Side-chain changes in a minibinder against a putative acetyltransferase

The target was a putative acetyltransferase from Actinomycetes.

Target sequence: MSLTVAWVDWLDPRAVEQRAAMDVETTAMYADRQAELSEEGRAAVSAALTIAPTDITHTALVLEGDVVIGHAALRPFGPSLEVKKVFVGYEHRGKGAARFLMNELEGVARAAKAHSLVLQTGHVQVPAMALYESLGYQRIDAFGYYAAIPFGVCYEKTL

Starting binder sequence: SKLKFSQDYSEIDLIFGVKGYNDIKKKNPGISDEELIKKLEKFAPKGAPKEEAREFAKQIVEALQ

In silico complex, binder last:
């Protein structure tokens, strides 16, 4: 089956389900660190990870046939758009779904006349540095929240 | 910046570093930098070698002071 994209509201039930699946994986990855925090510290982490729906301009689902297999979203960042919540379901990885999503996001960003796409990445959810470099992204200094802690890996693609 | 840029630190890793820092400081008013770094090593990304966990902790302390 070929891949297709569905553009949905941030609160579409299918998008909520994809982000919940992503949360299950990330919780497993950081459970030990979570246990080291106080209850107040755990609440602060939860709050920092929350994205307000009003911050999101685009939410994409990638489908294989009728099956939703992944998610990504965009929010404004100055003249640019930041890519958030890139996720491909564990059993659906290795099919090019993340590359497909990133290409679809680029298309809407160009249509919106964004100056660039920016993102912060790491090892947790999606193969990162090689994929983004293959799509024409370049390493940049940390931006926004990440600038206060400037050792995260950040990328930009000028459009 | 003097911080290493090539590390695989995710947004989640950075958030745990910052919130771990705040949590430790609240519980331990007046903690020395040496003890703060030692405690903060536990908030490094899962599987980080010992020296990388220490460097992560040092970078968080340096950035937030």
């Amino acid at each position: 089956m070929s891949l297709t994209v569905a553009w949905v509201d941030w609160l579409d039930p299918r998008a909520v389900e994809q982000r919940a699946a992503m949360d299950v994986e990330t919780t497993a990855m950081y459970a030990d660190r979570q246990a080291e925090l106080s209850e107040e510290g755990r609440a602060a982490v939860s709050a920092a990870l929350t994205i307000a729906p009003t911050d999101i301009t685009h939410t994409a689902l990638v489908l294989e046939g009728d099956v939703v297999i992944g998610h990504a979203a965009l929010r404004p960042f100055g003249p640019s758009l930041e890519v958030k919540k890139v996720f491909v379901g564990y059993e659906h990885r290795g099919k090019g779904a993340a590359r497909f999503l990133m290409n679809e996001l680029e298309g809407v960003a160009r249509a919106a006349k964004a100056h660039s796409l920016v993102l912060q990445t790491g090892h947790v959810q999606v193969p990162a540095m090689a994929l983004y470099e293959s799509l024409g992204y370049q390493r940049i200094d940390a931006f926004g929240y990440y600038a206060a802690i400037p050792f995260g890996v950040c990328y930009e693609k000028t459009l | 910046s003097k911080l290493k840029f090539s590390q695989d630190y995710s947004e989640i890793d950075l958030i745990f570093g910052v919130k771990g820092y705040n949590d430790i400081k609240k519980k331990n008013p007046g903690i020395s930098d040496e003890e703060l770094i030692k405690k903060l090593e536990k908030f490094a990304p899962k599987g980080a070698p010992k020296e990388e966990a220490r460097e992560f902790a040092k970078q968080i302390v340096e950035a937030l002071q």

All structures and outcomes described here were predicted by a model, and none was measured in an experiment.

The first variant combined V18I and G20Y in the binder's first helix and was a poorer predicted binder than the starting design. Val18 had rested against the target's Ile149, while Gly20 had only grazed its Leu37. The variant could not be placed reliably on the target, and the effects of the two changes could not be separated.

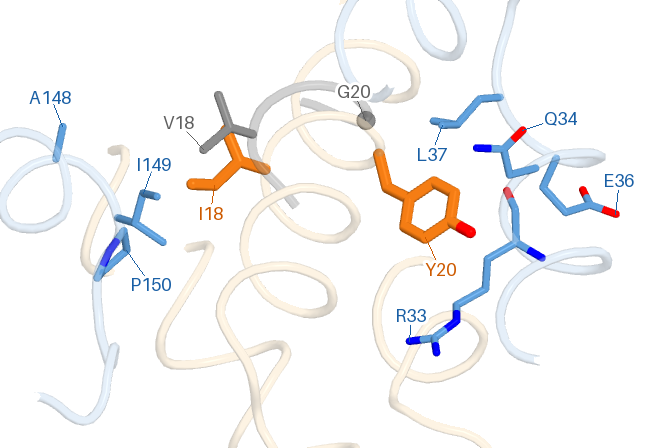
V18I and G20Y, with old side chains in gray, new ones in orange and target residues, including Leu37 and Ile149, in blue. Only one of the repeated predictions is pictured each time, with dashes for its possible hydrogen bonds; the text counts only contacts that most of the models share.

With F56V, in the third helix, computed binding fell sharply. Phe56 had made no consistent contact with the target, so lost contacts did not explain the result. Its large ring may have supported the binder's own core in a way that the smaller valine could not.

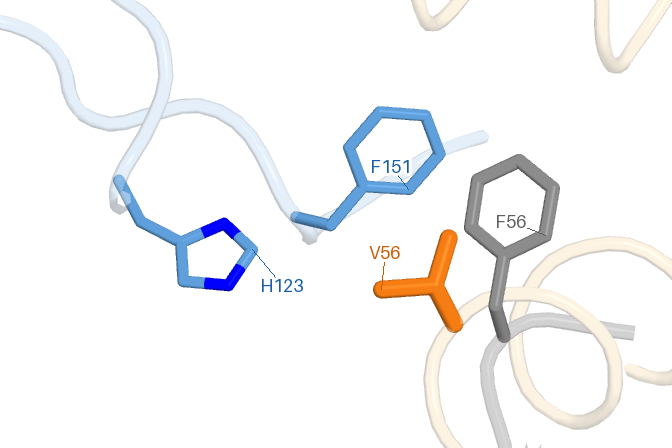
F56V, shown with the target's His123 and Phe151.

G20F alone made the design less likely to bind, by the model, and left its position on the target uncertain. Glycine has no side chain, and an aromatic ring so near the target's Leu37 may have lacked room. The starting design remained the current lead.

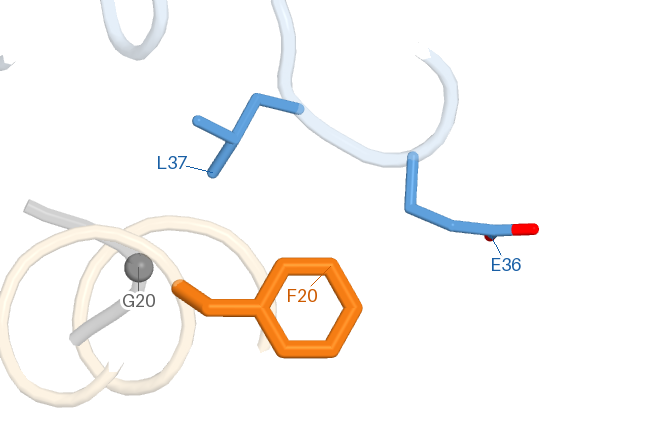
G20F beside the target's Glu36 and Leu37.

K4I, in the binder's opening loop, was predicted to be helpful and gave a new current lead. Neither side chain engaged the target steadily. Elsewhere, the binder's Leu14 gained contact with target Tyr146, while its Asp8 left target His123 and its Tyr9 and Glu11 lost backbone hydrogen bonds to target Gln120. The benefit was probably indirect, perhaps arising from how the loop settled.

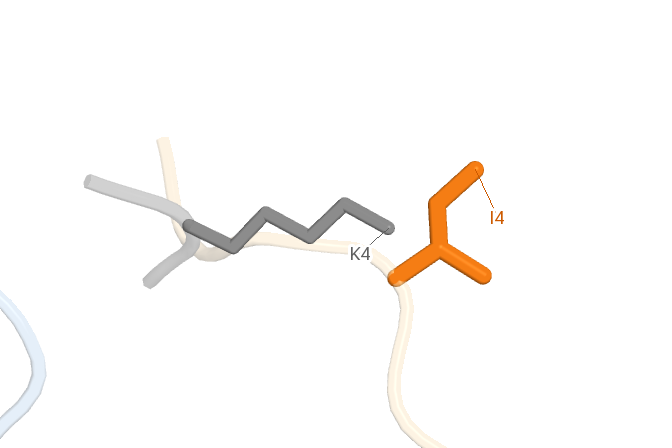
K4I, with the old binder laid onto the new pose and no target residue near enough to draw.

Pairing F16V with K19N in the first helix lowered computed binding. Phe16 had lain against the target's Tyr30, Arg33, Gln34, Leu37 and Val45, of which valine reached only Arg33 and Val45. Asn19 kept the lysine's contact with target Val45 but lost Ala44, and the binder shifted. Removing the broad ring was a plausible cause, although the pair did not isolate it.

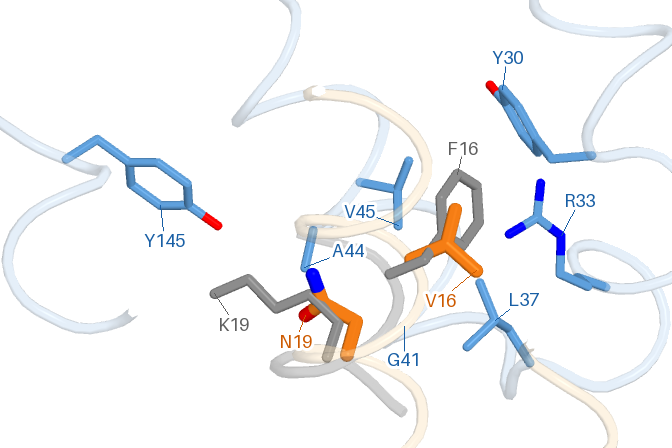
F16V and K19N among the target's Tyr30, Arg33, Leu37, Ala44 and Val45.

K2R was predicted to be harmless but no improvement, and it was not kept. Where Lys2 had no lasting partner, arginine reached from the opening loop to the target's Pro150 and hydrogen-bonded to its backbone. An added contact thus did not guarantee a better prediction.

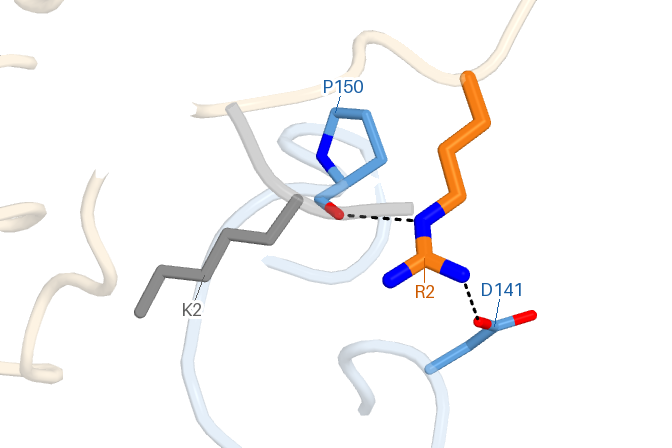
K2R near the target's Asp141 and Pro150, with the old binder laid onto the new pose.

The variant carrying D8S and F56H was far less likely to bind, by the model. In the current lead, Asp8 of the opening loop touched the target's Met129, and Phe56 now touched its Phe151. No dependable complex emerged for the variant. A polar histidine might have disturbed the binder's core, but losing the aspartate could also have contributed.

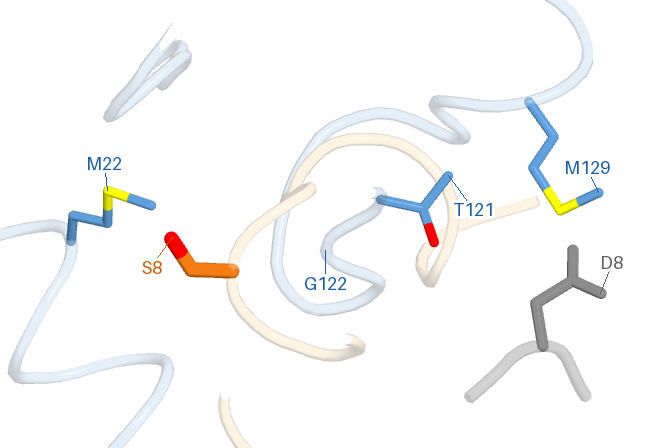
D8S near the target's Thr121, Gly122 and Met129, with the variant laid onto the earlier pose.

G20M together with P45W gave a much poorer predicted binder. Gly20 and the loop residue Pro45 had only brushed the target's Leu37 and Arg33, respectively, and the model found no convincing placement for the variant. Added bulk at either site, or the loss of proline's rigidity, could have been responsible.

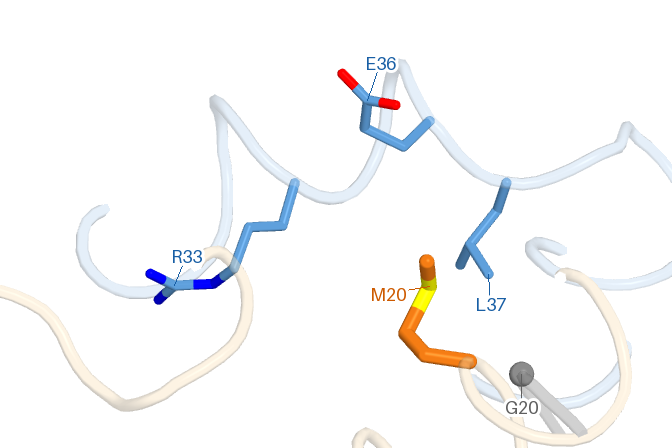
G20M with the target's Arg33, Glu36 and Leu37.

When L3A and F16Y were made together, computed binding went up, and both passed into the current lead. Neither leucine nor alanine at loop position 3 held a steady target contact at this stage. Tyr16 preserved all the contacts of phenylalanine and added a hydrogen bond to the target's Gln34. A ring with a polar tip seemed well suited to this partly polar patch, though this variant alone could not assign the credit.

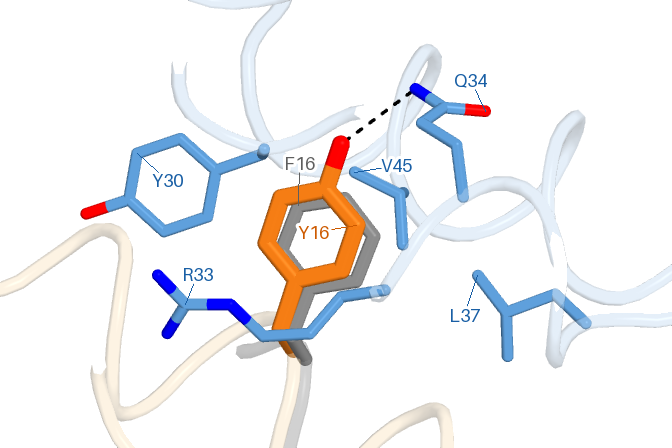
F16Y among the target's Tyr30, Arg33, Gln34, Leu37 and Val45.

F56M was predicted to be very harmful. Phe56 had leaned on the target's Phe151, whereas the methionine variant had no well-defined place on the target. Methionine is large and nonpolar, so hydrophobicity alone seemed insufficient. Considered alongside valine and histidine, it suggested a need for a flat, nonpolar ring.

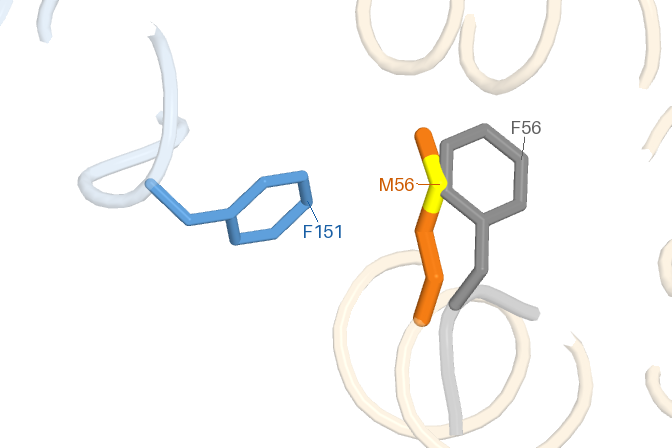
F56M and the target's Phe151, with the variant laid onto the earlier pose.

The change I12G, in the first helix, produced a poorer predicted binder. Isoleucine had fitted against the target's Thr26 and Tyr30, while glycine merely skimmed its Tyr30 and Leu49. The binder's Asp8 also lost a salt bridge to target Arg139. Glycine probably left a gap in the interface and may have loosened the helix.

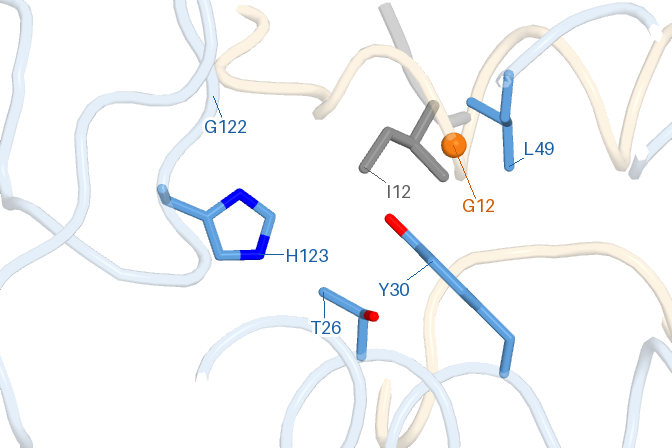
I12G with the target's Thr26, Tyr30 and Leu49.

After A44Y, in the loop following the second helix, computed binding dropped steeply. Alanine had made only glancing contact with the target's Arg33, and the variant's position was too uncertain to interpret. The loop may have had no space for a large ring.

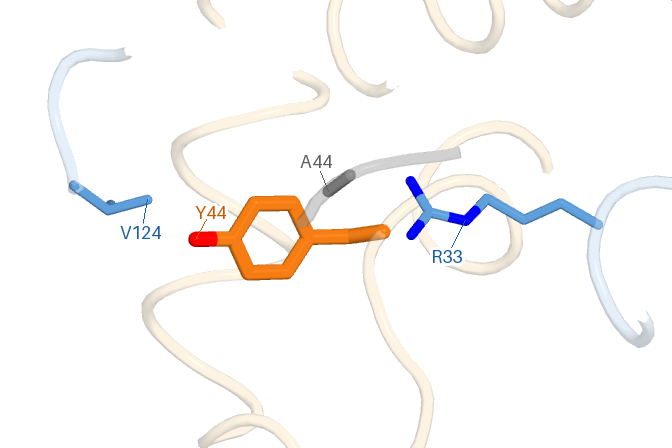
A44Y near the target's Arg33 and Val124.

Combining E11Y and I15D in the first helix left the design much less likely to bind, by the model. Glu11 had formed a salt bridge with the target's Lys84, and Ile15 had nestled among its Val45, Ala48, Leu49 and Tyr146. One change removed a matched charge and the other introduced a charge facing a hydrophobic patch. Either could explain why no reliable complex was predicted.

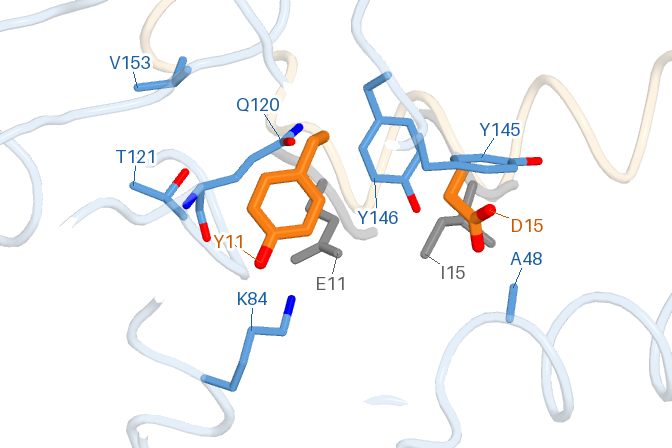
E11Y and I15D near the target's Ala48, Lys84, Gln120 and Tyr146, with the variant laid onto the earlier pose.

K19A yielded a better predicted binder, which became the current lead. Lysine had extended from the first helix over the target's Ala44 and Val45, whereas alanine met its Leu37. The binder's Ile12 and Asp8 gained contacts with target Leu49 and Val124, respectively. A small, helix-favoring residue may have let the binder sit more snugly on this nonpolar surface. Phe56 no longer touched target Phe151, which supported the idea that its main role lay within the binder.

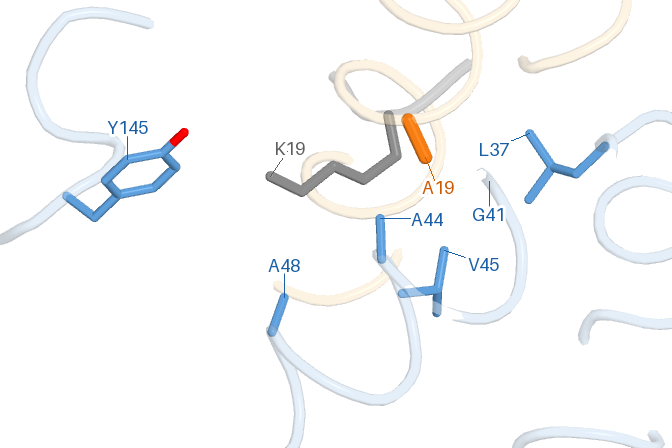
K19A beside the target's Leu37, Ala44 and Val45.

Y16F, which restored the original ring, sent computed binding down. Phenylalanine touched the same target residues but could not hydrogen-bond to Gln34. The binder also shifted, losing hydrogen bonds from its Tyr9 to target Val153 and from its Ser10 to target Tyr30. Because only a hydroxyl had been removed, this variant isolated that group's predicted value.

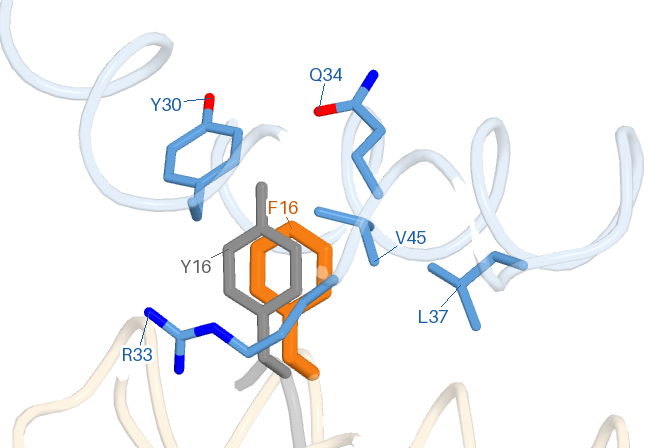
Y16F with the target's Tyr30, Arg33, Gln34, Leu37 and Val45.

S10L, just before the first helix, was predicted to be harmful and was not carried forward. Serine had hydrogen-bonded to the target's Tyr30 and the backbone of its Gly122. Leucine instead lay against target Gln120, Ile149 and Gly152 in a shifted complex, where the binder's Asp8 traded target Arg139 for Lys84. The new packing apparently did not make up for the lost polar network.

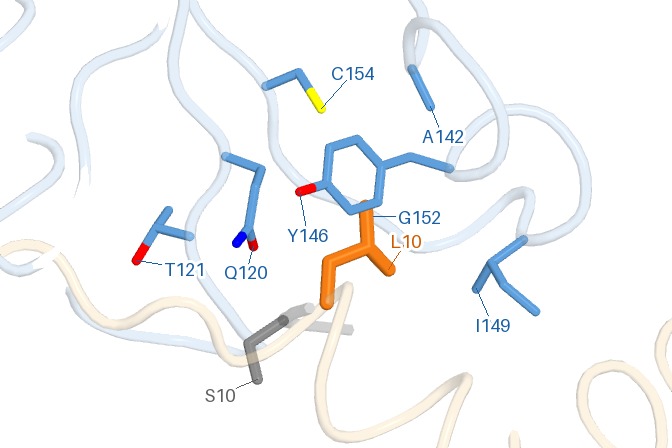
S10L among the target's Gln120, Tyr146, Ile149 and Gly152.

The best design overall carried L3A, K4I, F16Y and K19A. It was a far better predicted binder than the starting design, and its interface was modelled with confidence.

Final binder sequence: SKAIFSQDYSEIDLIYGVAGYNDIKKKNPGISDEELIKKLEKFAPKGAPKEEAREFAKQIVEALQ

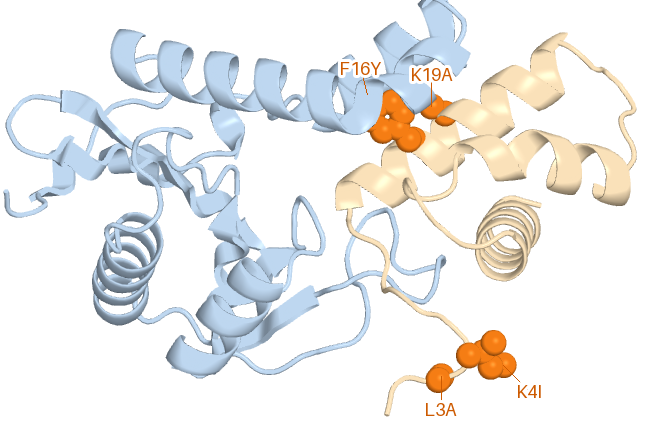
The whole final complex, with the target in pale blue, the binder in pale orange and side chains that differ from the start as orange spheres.

Against this target, the predictions favored an interface carried by the binder's first helix and the loop before it. Nonpolar Ile12, Leu14 and Ile15 covered a target surface that included Tyr30, Val45, Leu49, Tyr146 and Ile149. Position 16 did best with tyrosine, which offered both a broad ring and a hydrogen bond to target Gln34, and position 19 with a small alanine. Around them, the acidic Asp8, Glu11 and Asp13 paired with the target's Arg139, Lys84 and Arg33, respectively, while the small, polar Ser10 bonded to its Tyr30 and Gly122.

Away from the main contacts, the predictions favored isoleucine at binder position 4 and, strongly, phenylalanine at 56. They argued against bulky residues at 20 and 44, leucine at 10 and glycine at 12. Less certainly, since these changes came only in pairs, they also argued against removing the charges at 8 and 11, adding one at 15, shrinking the side chain at 16 or enlarging the one at 45.